# Design review: a minibinder for an Oleiphilus thioredoxin domain-containing protein

The starting design was a 69-residue helical minibinder, and modelling could not settle how it sat on its target, a thioredoxin domain-containing protein from unclassified Oleiphilus.

Target sequence: MFYVRFRLISMLFLGLLLSACNEDLNPSSEDKRESVQAGSIGNQVNQVASDFSILDTEDNVLTLSDELTAYDAVVLYFTMWCPLCDSHMSSIRESIKPNYPNIHFISIDYVSGSTEQARANQISSGYRSETVVADTAHNLTEQFKGDMGVTVVINSDGLILMNEGFKHAKLTEALELASQP

Starting binder sequence: MSFEEMEQRFFDLVYKVLGDNLDDDEIEVIFPLFDKLMKEFKEGGKNSEAWFEDFMKDVKKELLKLKKS

Every structure and every change in binding described here was computed, and none was checked by experiment. Each variant was made from the working design, meaning the best design up to that point.

## Binder helix 2 and the loop before it

With F34L, the binder was predicted to hold the target less firmly. Position 34 lay in the binder's second helix, but neither version could be placed reliably on the target, so there were no contacts to explain the loss. The starting sequence remained the working design.

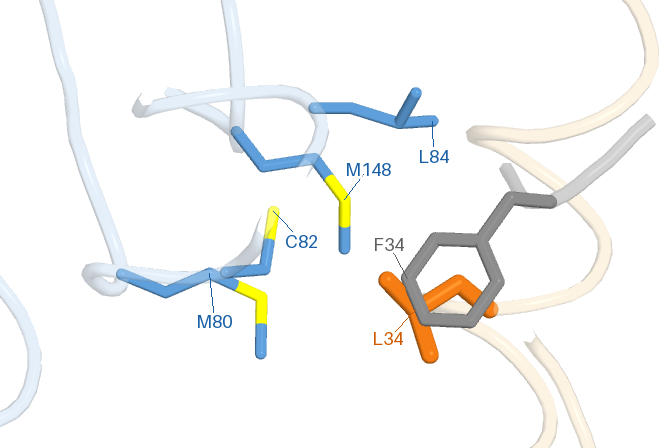
Binder mutation F34L with target residues M80, C82, L84 and M148, showing the old side chain in gray, the new one in orange and the target's residues in blue. Here and below, any dashes link polar atoms that lie close in one sampled model; the text counts only contacts that most of the models share.

The next mutation was L22P, and predicted affinity improved. The binder now had a defined placement, in which the new loop proline rested against target L84. Proline restricts the backbone, so it may have steadied the loop leading into helix 2 while offering a nonpolar surface to that leucine. L22P was carried forward.

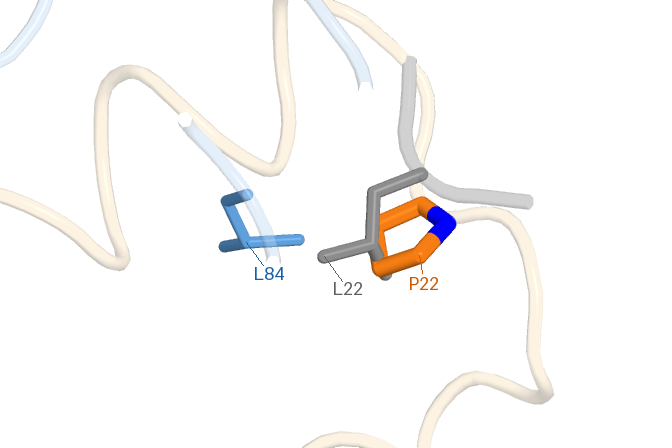
Binder mutation L22P beside target L84, with the old binder laid onto the new pose.

Compared with the working design, the I27Y variant ranked far lower for predicted binding. Binder I27, in helix 2, had nestled against target L84 and H88, and with tyrosine there the binder no longer docked convincingly. The space probably suited a compact aliphatic side chain better than a long aromatic one with a polar tip. I27 stayed.

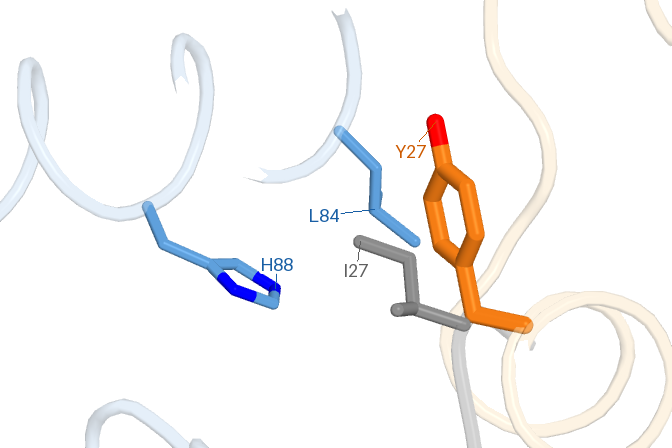
Binder mutation I27Y with target L84 and H88.

## The periphery and binder helix 1

With E26Q + S69Q, the modelled binder held the target more firmly. Neither position 26 in helix 2 nor position 69 at the binder's C-terminus made a lasting contact with the target, before or after. The contacts therefore left the gain unexplained, and neither mutation could be credited alone. Both entered the working design.

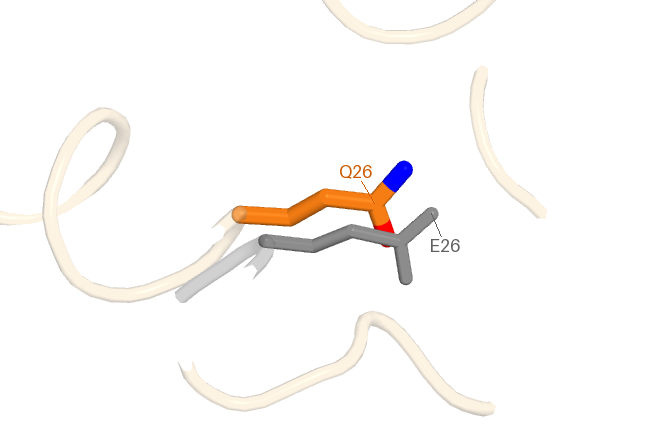
Binder mutation E26Q, with no target residue near enough to be drawn.

Y15F came next, and computed affinity improved. This helix 1 residue lay against target P83 and L84 as either tyrosine or phenylalanine. The mutation kept the ring and removed only the hydroxyl, which plausibly made a better match for those nonpolar side chains, since burying a polar group without a partner is costly. Y15F was kept.

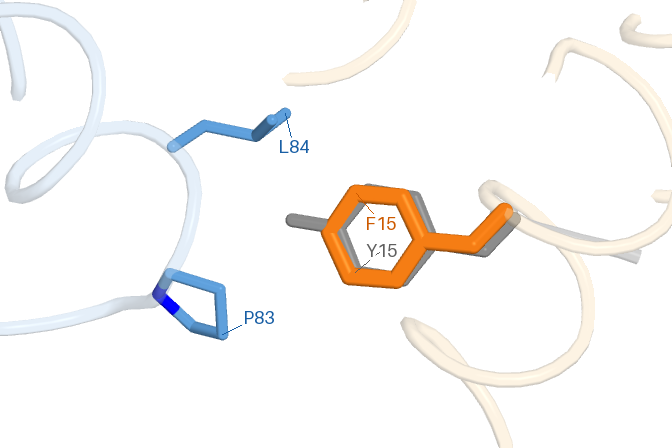
Binder mutation Y15F with target P83 and L84.

## Around target K167 and H168

Set against the working design, the E7K + D24N variant ranked far lower for predicted binding. Binder D24, in helix 2, had sat against target K167 and H168, hydrogen bonding to both the backbone and the side chain of H168. Binder E7, in helix 1, had only grazed target C82 and P83. The variant had no dependable placement. Removing a negative charge beside the target's lysine was a plausible cause, but the charge reversal at position 7 could also have contributed. Neither mutation was kept.

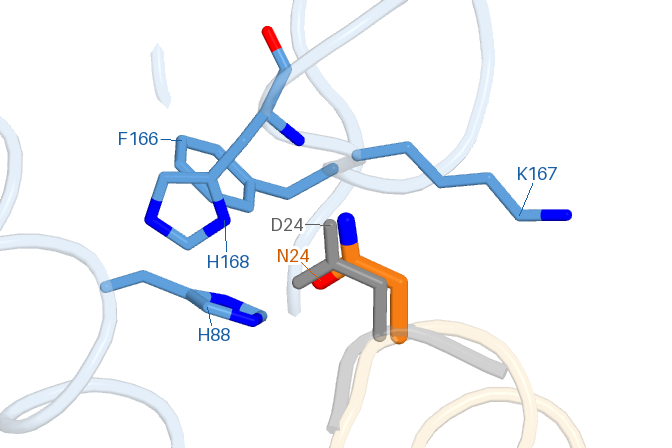
Binder mutation D24N with target H88, F166, K167 and H168, with the variant laid onto the earlier design's pose.

With F15L + E28Y, the binder was expected to hold the target much less firmly. Leucine at position 15 lost the contact that phenylalanine had made with target P83 and L84. In helix 2, binder E28 had formed a salt bridge with target K167, whereas tyrosine only leaned on target G165 and K167. The binder also shifted on the target. Losing either the ring or the charge pair could have been responsible, and the working design retained both.

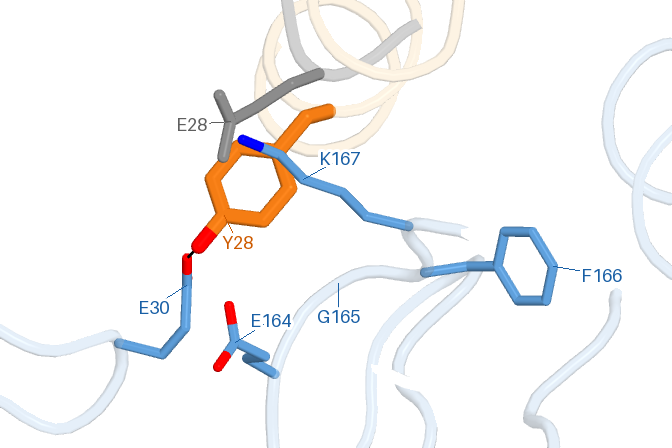
Binder mutation E28Y with target E30, E164, G165, F166 and K167.

E28A was then tried alone, and predicted affinity worsened sharply. Alanine gave up the salt bridge to target K167 and made no persistent contact in its place. Nearby, binder D24 picked up contact with target F166 but lost its hydrogen bond to the H168 side chain. This variant isolated position 28 and suggested that the glutamate both paired with the lysine and helped keep D24 aligned, a reading consistent with the preceding tyrosine variant. E28 was retained.

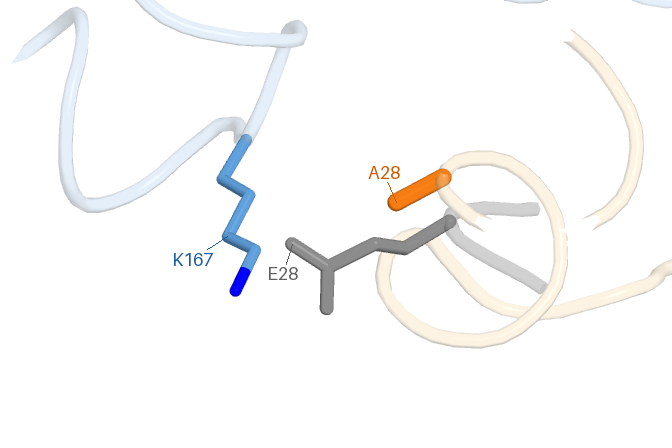
Binder mutation E28A with target K167.

## Around target L84 and H88

Relative to the working design, the E7D + I27T variant ranked lower for computed binding. The shorter aspartate at binder position 7 lost its glancing contact with target C82 and P83. Threonine at position 27 still met target L84 but no longer reached H88, and the binder settled differently. A smaller, more polar residue may have filled the isoleucine's space poorly, although its effect could not be separated from that of E7D. Both mutations were dropped.

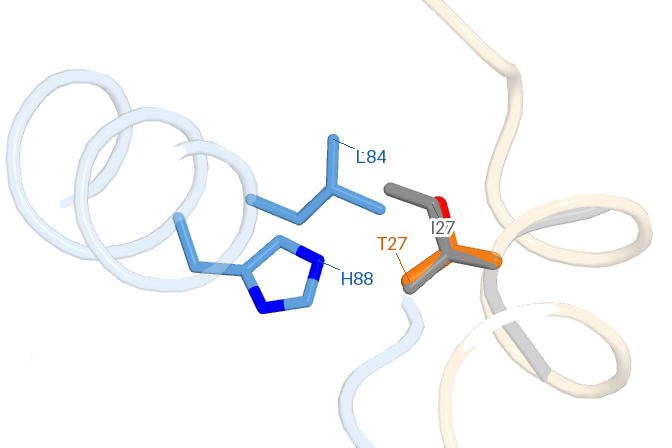
Binder mutation I27T with target L84 and H88, with the old binder laid onto the new pose.

With P22I + I27T, the binder's predicted hold on the target weakened. Isoleucine in the loop touched target L84, as proline had, but T27 only brushed target L84 and H88, and the binder moved. Both variants containing I27T had now lost ground with looser contact at this spot, which pointed toward a preference for isoleucine. Each carried a second mutation, however, and here a more flexible loop might also have mattered. The working design was unchanged.

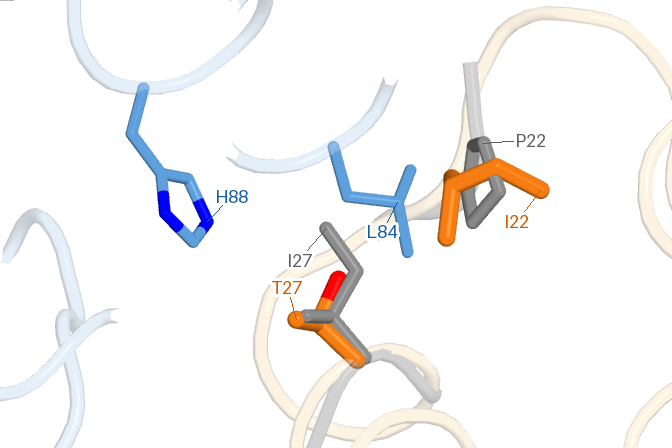
Binder mutations P22I + I27T with target L84 and H88, with the old binder laid onto the new pose.

## Binder helix 3 and the contact face of helix 2

The next mutation was E53K, and predicted affinity stayed about the same. Position 53, in the binder's third helix, had no regular partner on the target as either glutamate or lysine, which probably explained why even a charge reversal mattered so little. The working design kept E53.

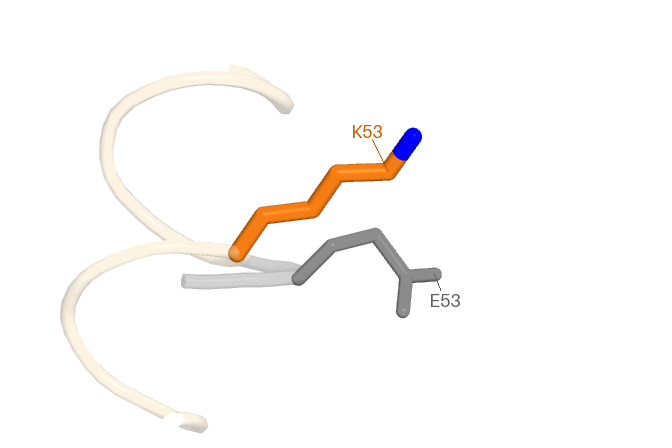
Binder mutation E53K, with no target residue close enough to show.

Benchmarked against the working design, the D24E + I30V variant ranked far lower for predicted binding. Glutamate at position 24 still lay against target K167 and bonded to the backbone of target H168, but it lost the side-chain hydrogen bond and close fit with that histidine. Valine at position 30, also in helix 2, kept the isoleucine's contact with target L84, while the binder as a whole changed position. Because D24E preserved charge, the result hinted that side-chain length mattered there, though the smaller valine could have shared the cost. Neither mutation was adopted.

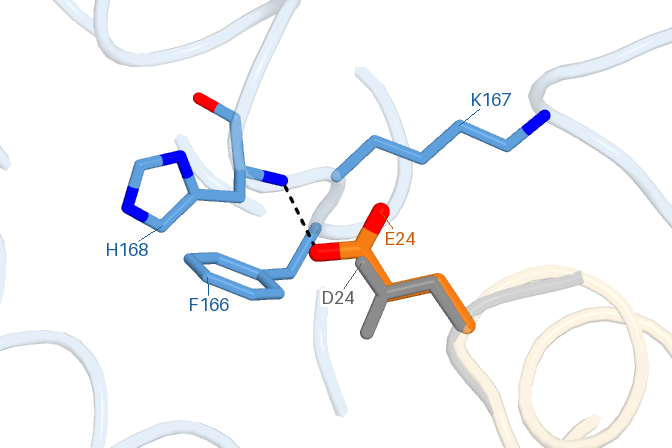
Binder mutation D24E with target F166, K167 and H168, with the old binder laid onto the new pose.

With D35S, the binder was predicted to grip the target more firmly. Binder D35, in helix 2, had put a negative charge close to target D147, and serine formed a hydrogen bond with that aspartate instead. Binder F31 also gained contact with target C85. Exchanging a repulsive charge for a small, neutral hydrogen-bond donor probably let this stretch of helix sit more snugly. D35S joined the working design.

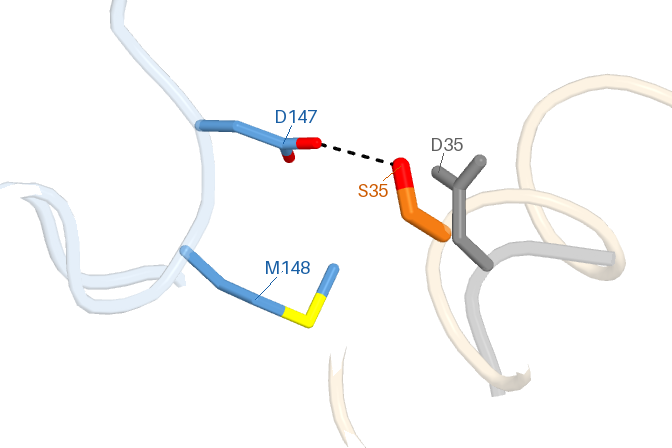
Binder mutation D35S with target D147 and M148.

F34L followed, and computed affinity improved. Phenylalanine had lain against target M80 and M148, and leucine kept those neighbours while also reaching target C82. Its branched shape may have fitted better among these sulfur-containing side chains. The same mutation had been unfavorable in the starting design, which lacked a settled placement, so its value apparently depended on the rest of the interface being in position. This time it was carried forward.

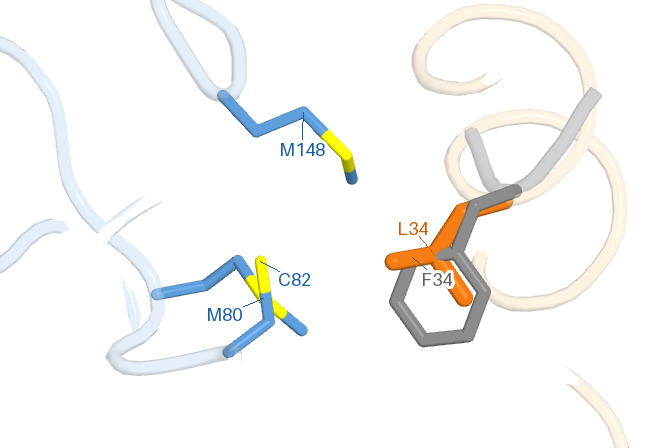
Binder mutation F34L with target M80, C82 and M148.

Compared with the working design, the D25Q + I27Y variant ranked far lower for modelled binding. Binder D25, in helix 2, had formed a salt bridge with target K167, and I27 had fitted against target L84 and H88. After the mutations, no reliable binding arrangement emerged. I27Y alone had done the same to an earlier design, so the tyrosine may have been sufficient, and the cost of neutralizing D25 remained unknown. Both mutations were discarded.

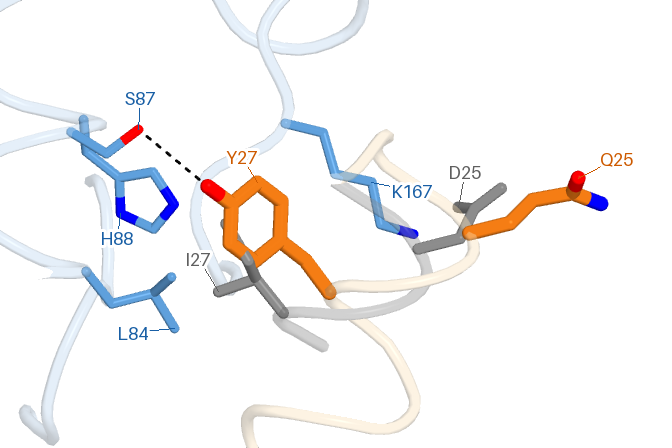
Binder mutations D25Q + I27Y with target L84, S87, H88 and K167.

## The interface as a whole

The best design carried Y15F + L22P + E26Q + F34L + D35S + S69Q. It ranked far above the starting design for predicted binding, and its interface was modelled with confidence.

Final binder sequence: MSFEEMEQRFFDLVFKVLGDNPDDDQIEVIFPLLSKLMKEFKEGGKNSEAWFEDFMKDVKKELLKLKKQ

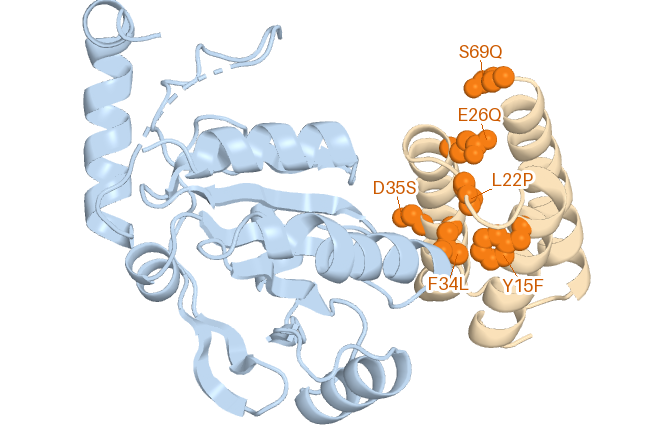
The whole final complex, with the target in pale blue, the binder in pale orange and the side chains that differ from the start as orange spheres.

The predictions favored a nonpolar binder face over the target stretch from M80 to H88. Binder F11, F15, P22, I27, I30 and F31 gathered around target L84, with F31 also reaching target C82, C85, H88, M148 and G149. Binder L34 and M38 covered target M80. The preferred residues were phenylalanine at 15, proline at 22, isoleucine at 27 and, once the binder was seated, leucine at 34. Binder F11, F31 and M38 were never varied, so the case for them rested on modelled contacts alone.

Beside that face, the predictions favored polar residues matched to their neighbours. Acidic side chains at binder positions 24, 25 and 28 faced target K167, with the clearest evidence for glutamate at 28. Aspartate at 24 hydrogen bonded to target H168, and a neutral serine at 35 suited target D147.

The computed results argued against tyrosine at binder position 27, loss of the acid at 28 and a negative charge next to target D147. Less certainly, because they appeared only alongside other mutations, they also disfavored leucine at 15, threonine at 27, and asparagine or glutamate in place of D24.